Mutating a minibinder against ribosomal protein bS20

The target was the bacterial small ribosomal subunit protein bS20.

Target sequence: MAHSLSAQKRVRQNAKARLRNRARKSMVKTQVKRFEQMLASGDLNAAQEQLRLLTKKLDKVASTSTMHKNTASRMKSRLTRRLNALREKVS

Starting binder sequence: SDDDDEEVGIALIENLMIQLVVALTALKIIKRMRKKGASEKEIKKFQKKVLKILKKLMKTEEKLDKMLD

In silico complex, binder last:
């Protein structure tokens, strides 16, 4: 009885994991394409959009991970300062 | 287990930061190469090397992200 319900749950969890993995691979392919376009064009606006997407990912990891909020806040602040400094040197 | 997940999360954030630094530094170098008259062939070769490094970092990012599932 409980064994059969556990098996059904495992099937649903496996399907969910496959979907997440497929989405993850698709996002990586999209990210590679965007980096390639950014490097080829030298366009800082494209770099700014890429930075926005990676910053959004950093925020998600910081909010949903088991990372302490102070650690995440310090790393995000340090990243932002480094990125702003690099942007100033490129422009 | 919670400490391990935190270590994975830190590694993931560091990986993302390195990707951004590599990309922005590469743009600065490419701009300098063009200003000094580097050929498009030389620039393309450098771009391919940078992209290879970024692909490796993104592969590691994918693995780390999966470990947090």
């Amino acid at each position: 009885m409980a064994h059969s319900l556990s098996a059904q749950k495992r099937v649903r969890q496996n399907a969910k994991a496959r979907l997440r993995n497929r989405a993850r691979k698709s996002m990586v392919k999209t990210q590679v394409k965007r980096f390639e376009q950014m490097l080829a064009s030298g366009d800082l606006n494209a770099a700014q959009e890429q930075l926005r997407l990676l910053t959004k990912k950093l925020d998600k990891v910081a909010s949903t991970s088991t990372m302490h909020k102070n650690t995440a806040s310090r790393m995000k602040s340090r990243l932002t300062r480094r990125l702003n400094a690099l942007r100033e040197k490129v422009s | 287990s919670d400490d391990d997940d935190e270590e994975v999360g830190i590694a993931l954030i560091e990986n993302l930061m390195i990707q951004l630094v590599v990309a922005l530094t590469a743009l600065k170098i490419i701009k300098r190469m063009r200003k000094k008259g580097a050929s498009e062939k030389e620039i393309k070769k450098f771009q391919k090397k940078v992209l290879k490094i970024l692909k490796k970092l993104m592969k590691t990012e994918e693995k780390l992200d999966k470990m947090l599932d």

All structures and binding effects described here were predicted, and none were measured.

The first candidate carried R34→V, and its predicted binding to the target was far lower. In the binder's first helix, R34 had only grazed the target's A40, yet with valine the binder could not be placed reliably on the target. So small a contact did not explain so large a loss. The starting design was kept.

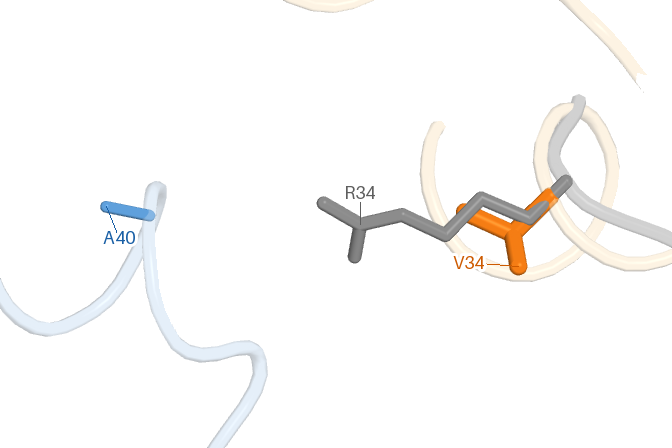
R34→V overlaid on the earlier design's pose near target A40, with the old side chain gray, the new one orange and target residues blue. Throughout, dashed lines are the polar contacts of just the one model drawn; the text follows the consensus of the predictions, so the two can differ.

After M58→D, the predicted affinity was much lower. M58, in the binder's second helix, had rested against the target's Q31, V32 and F35, and the aspartate version gave no trustworthy complex. A negative charge probably paid too high a price for shedding water beside this largely nonpolar patch. Methionine stayed.

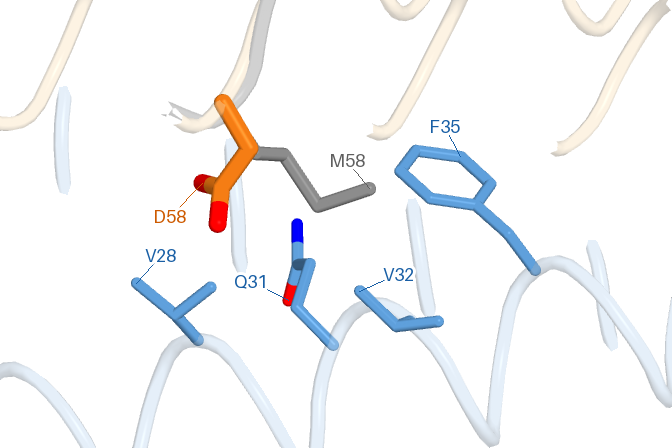
M58→D overlaid on the earlier design's pose, with target V28, Q31, V32 and F35.

Next came L20→S, and the computed affinity improved. The first-helix leucine had touched the target's L51, L54, L79 and L83, of which serine reached only L83. Elsewhere, binder Q19 gained contact with target L54, and binder L51 with target F35 and L39. Removing a branched side chain may have let the helices settle more comfortably. This became the best design so far.

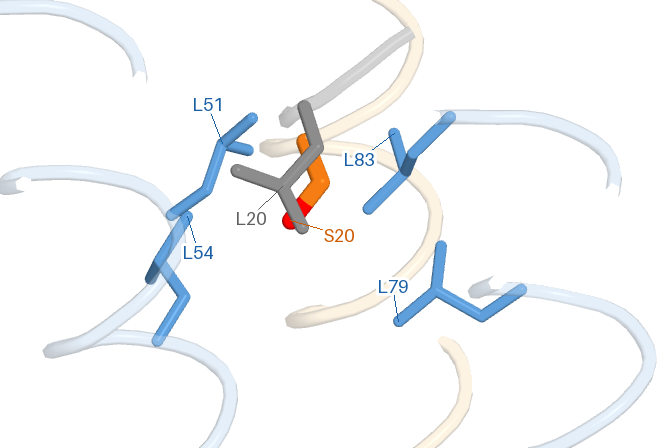
L20→S among target L51, L54, L79 and L83.

With M58→V applied to that design, binding was predicted to persist about unchanged. Valine kept the contacts with the target's Q31, V32 and F35 and added V28, while binder Q19 also reached target F35. The patch seemed able to accept a shorter side chain that was still nonpolar. With no clear gain, the mutation was not carried forward.

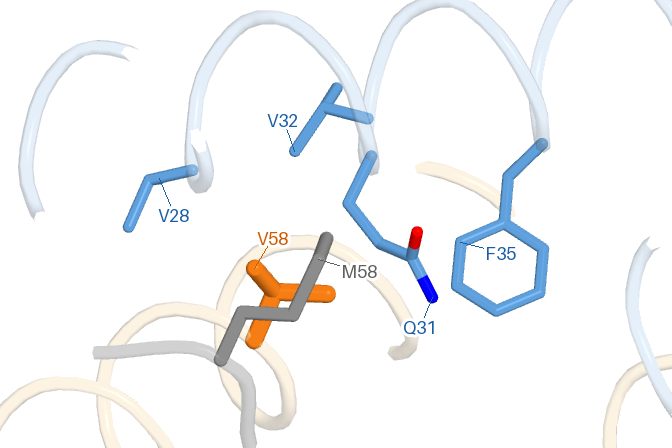
M58→V beside target V28, Q31, V32 and F35.

L16→V was expected to weaken binding greatly. In the binder's first helix, L16 had lain against the target's K57 and L58, and with valine no dependable bound arrangement emerged. Valine is shorter and less suited to a helix, so either lost reach or a less stable helix could have been responsible. Leucine was retained.

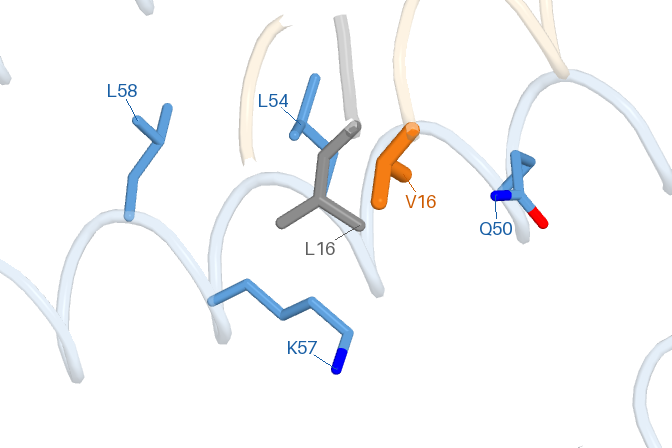
L16→V with target Q50, L54, K57 and L58.

Modelling L24→W suggested far poorer binding. The binder's L24, further along the first helix, had nestled among the target's L51, L83, L86 and R87. With tryptophan, the binder's position became uncertain, plausibly because the broad, rigid rings could not fit where leucine had. The candidate was dropped.

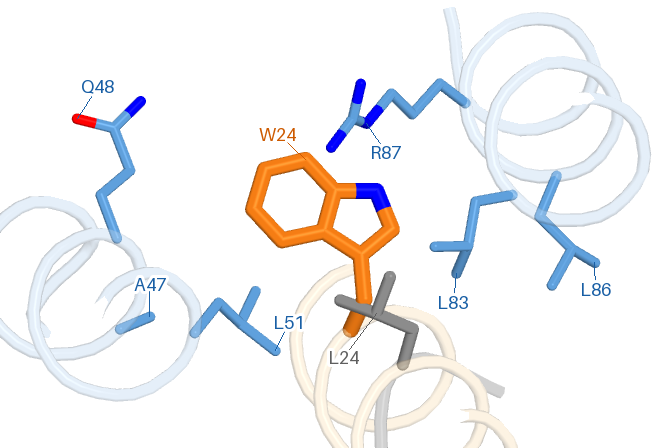
L24→W with target A47, Q48, L51, L83, L86 and R87.

For L51→V, in the binder's second helix, predicted binding was much lower. The leucine had covered the target's F35, E36 and L39, whereas valine yielded no convincing complex. As at binder position 16, staying nonpolar was not enough, and leucine's length or its preference for helices probably mattered. The best design so far still carried only L20→S.

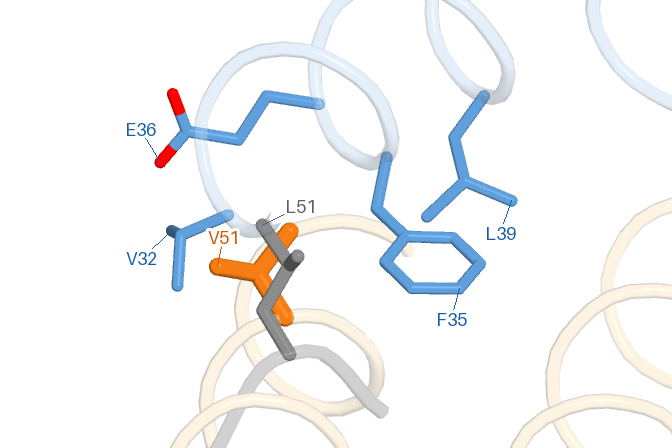
Binder L51→V beside target V32, F35, E36 and L39.

After K28→A, the computed affinity was higher. Lysine and alanine at this first-helix position both just brushed the target's K89 and V90, and binder L51 lost its contact with target L39, so the contacts offered no clear reason for the gain. Removing a positive charge near target K89 may have helped, as may alanine's tendency to form helices. The mutation joined L20→S in the best design so far.

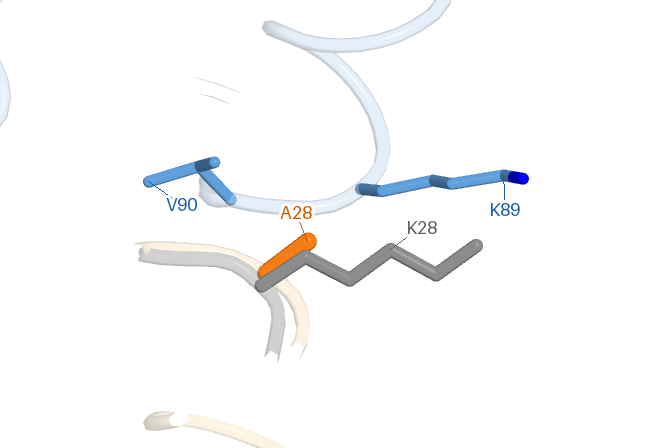
K28→A near target K89 and V90.

The next candidate was S20→M, and predicted affinity improved. Where serine had touched only the target's L83, methionine reached L51, L54, L79 and L83, although binder A23 lost contact with target F35. The original leucine had the same partners and fared worse than serine, so nonpolar contact alone could not be the explanation. Flexible, unbranched methionine may have filled the space with less strain. The best design so far now carried M20 and A28.

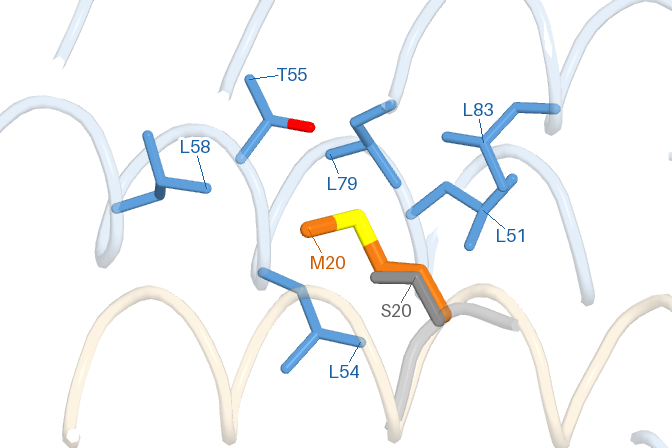
S20→M among target L51, L54, T55, L58, L79 and L83.

When A26→N was applied, binding was predicted to weaken sharply. A26, in the binder's first helix, had made only glancing contact with the target's L39, and asparagine left the complex poorly defined. That contact explained little, though a larger polar residue less suited to helices might have disturbed the binder's own fold. Alanine stayed.

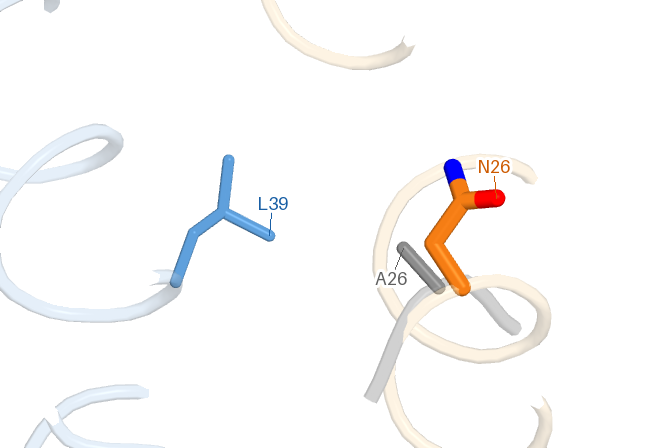
A26→N overlaid on the earlier design's pose near target L39.

K31→E was expected to weaken binding. Late in the binder's first helix, K31 had hydrogen-bonded to the backbone of the target's V90 and S91 and leaned against V90. Glutamate hardly reached V90, and binder L27 lost its own contact with that residue. Lysine can donate hydrogen bonds to backbone oxygens and a charged glutamate cannot, which likely accounted for the decline. The mutation was discarded.

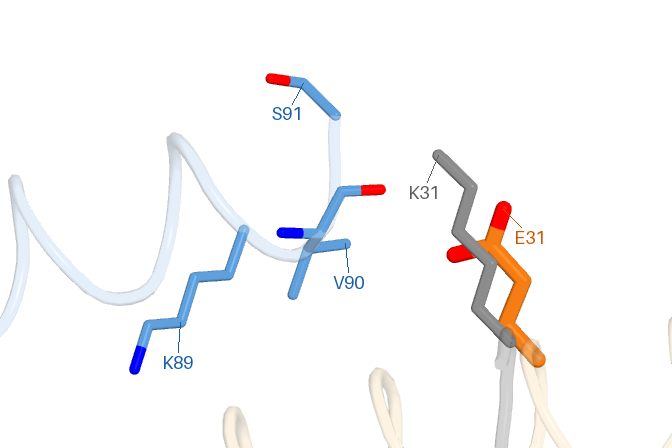
K31→E beside target K89, V90 and S91.

Modelling M58→L suggested essentially unchanged binding. Leucine met the same target residues as methionine, Q31, V32 and F35, and binder A23 regained contact with target F35. Together with the valine and aspartate candidates, this implied that nonpolar character mattered more here than exact shape. The best design so far kept M58.

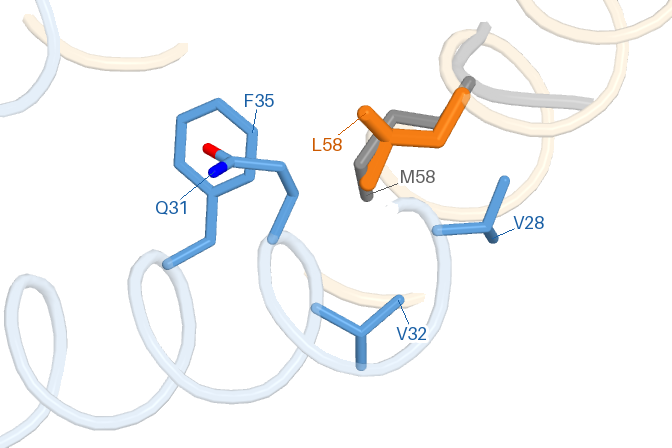
M58→L with target V28, Q31, V32 and F35.

For I13→M, in the binder's first helix, predicted binding was about steady. Methionine preserved isoleucine's contacts with the target's L58, V61, A62, M67 and M75 and extended to A72, while binder M17 picked up target L58. Isoleucine apparently covered this nonpolar surface well enough that extra reach added little, and it was retained.

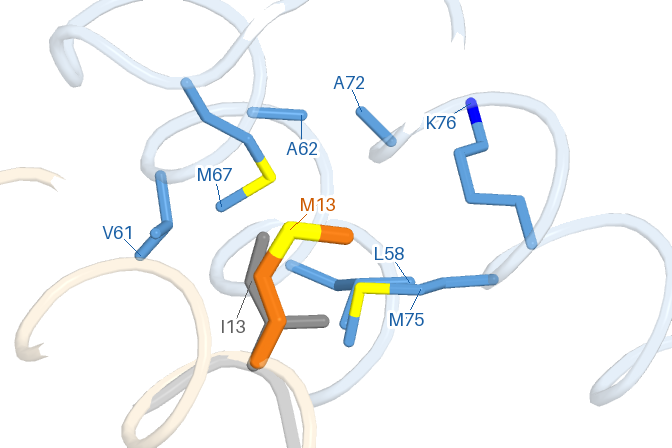
I13→M among target L58, V61, A62, M67, A72, M75 and K76.

After R34→L, the predicted affinity was far lower. Arginine's faint contact with the target's A40 gave way to a faint one with L44, and binder V21 lost contact with target R82. These shifts did not readily explain the size of the drop. Since valine had also fared badly, arginine's charge or polarity may have supported the binder away from the interface. R34 stayed.

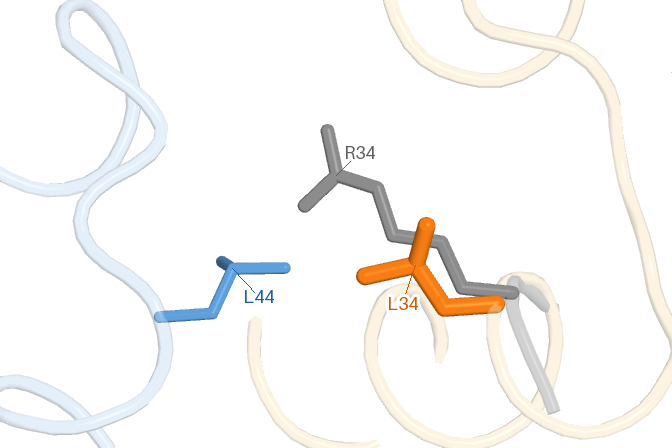
R34→L near target L44, with the old binder overlaid on the new pose.

Then came M17→L, and the computed affinity worsened. This first-helix methionine had touched the target's M75 and L79, and leucine kept both while adding L58. However, binder M20 traded target L79 for T55, and binder V21 came away from target R82. The branched side chain may have nudged its neighbours out of better positions, and it was not kept.

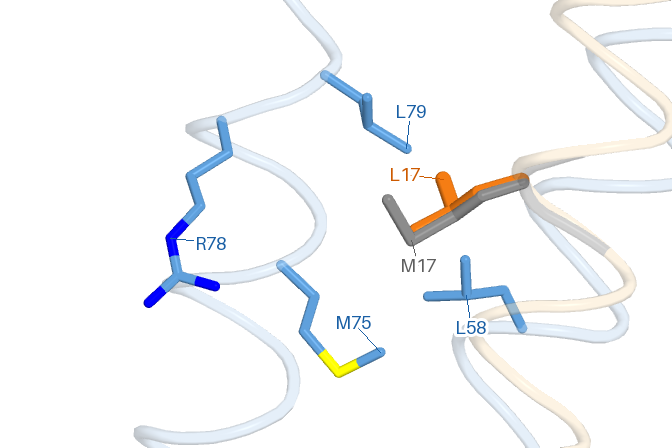
M17→L beside target L58, M75, R78 and L79.

With L24→G applied, the hold on the target was predicted to weaken greatly. Leucine had sat against the target's L51, L83 and L86, but glycine only skimmed L86. Binder M17, A23 and L27 lost contact with target M75, M38 and V90, respectively. New contacts, including a hydrogen bond from binder E6 to the backbone of target H68, did not compensate. Glycine probably left a hollow and loosened the helix, so leucine remained.

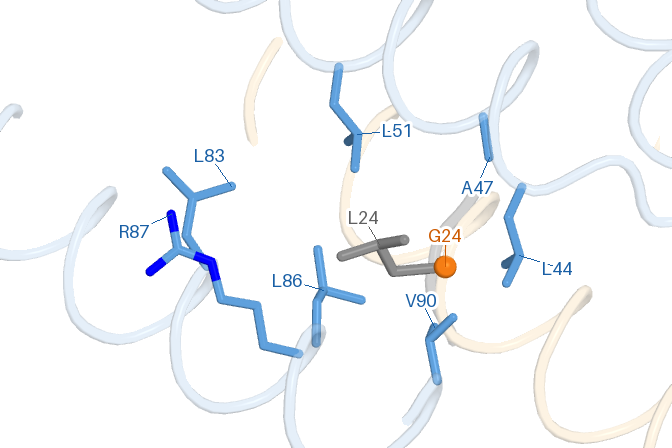
L24→G with target L44, A47, L51, L83, L86, R87 and V90.

D5→S was expected to leave binding much as it was. Near the start of the binder's first helix, both side chains scarcely met the target's T66, and the only added contact was between binder D65 and target R24. The charge at this peripheral position seemed to matter little. The mutation was not adopted.

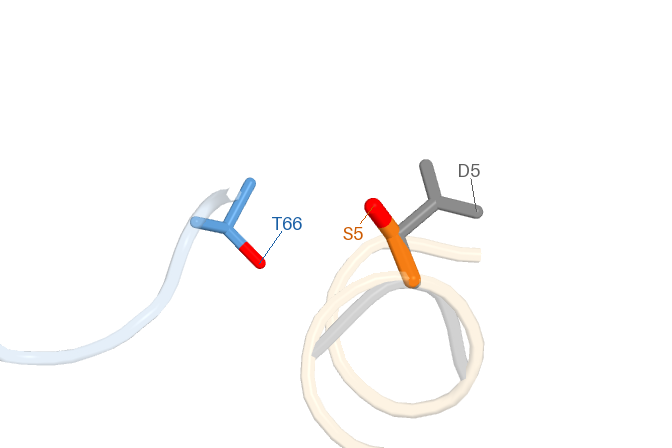
D5→S near target T66.

Modelling L54→Y, in the binder's second helix, suggested roughly unchanged binding. Tyrosine kept leucine's contact with the target's F35 and added a hydrogen bond to Q50. Binder V50 also reached target F35, while binder M58 left target V32 and F35 for V28. The gains and losses may have cancelled out, and leucine was kept.

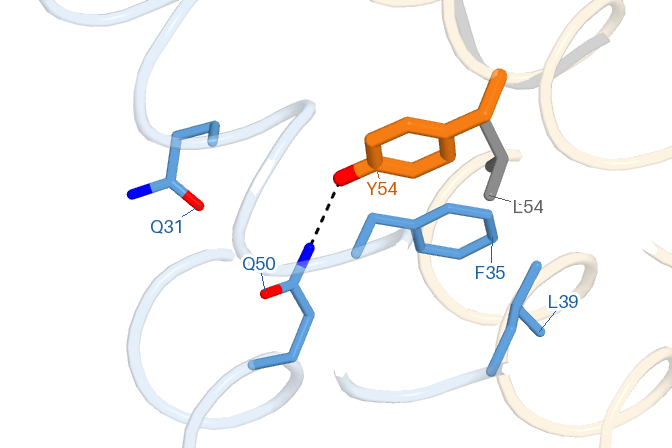
Binder L54→Y with target Q31, F35, L39 and Q50.

The best design overall differed from the start by L20→M/K28→A, with position 20 having passed through serine. It was predicted to bind far better than the starting design, and its interface was modelled with confidence.

Final binder sequence: SDDDDEEVGIALIENLMIQMVVALTALAIIKRMRKKGASEKEIKKFQKKVLKILKKLMKTEEKLDKMLD

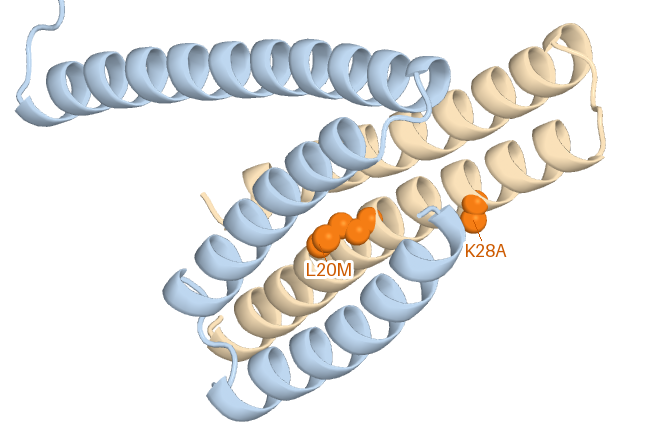
The final complex, with the target pale blue, the binder pale orange and the side chains changed by L20→M/K28→A as orange spheres.

Taken together, the predictions favored a binder that laid nonpolar side chains from two helices along the target's helices. On the first, binder I13, L16, M17, M20 and L24 covered a surface that included the target's L51, L54, L58, M75, L79, L83 and L86. Shape mattered here. Methionine was preferred at positions 17 and 20 and leucine at 16 and 24, while position 13 took isoleucine or methionine. On the second helix, binder positions 51, 54 and 58 covered the area around target V32, F35 and L39. Position 51 favored leucine, 54 accepted leucine or tyrosine, and 58 accepted methionine, leucine or valine.

Around that core, the predictions favored lysine at binder position 31, bonded to the backbone at the target's end, along with alanine at 28 and arginine at 34. Binder E61, D65 and D69 formed modelled salt bridges with the target's basic K57, R24 and R20, although no candidate tested them. The changes to avoid most, by these predictions, were shortening the binder's leucines at 16 or 51 to valine, putting a very large or very small residue at 24, placing a negative charge at 58 or, less severely, at 31, and using asparagine at 26 or a nonpolar valine or leucine at 34.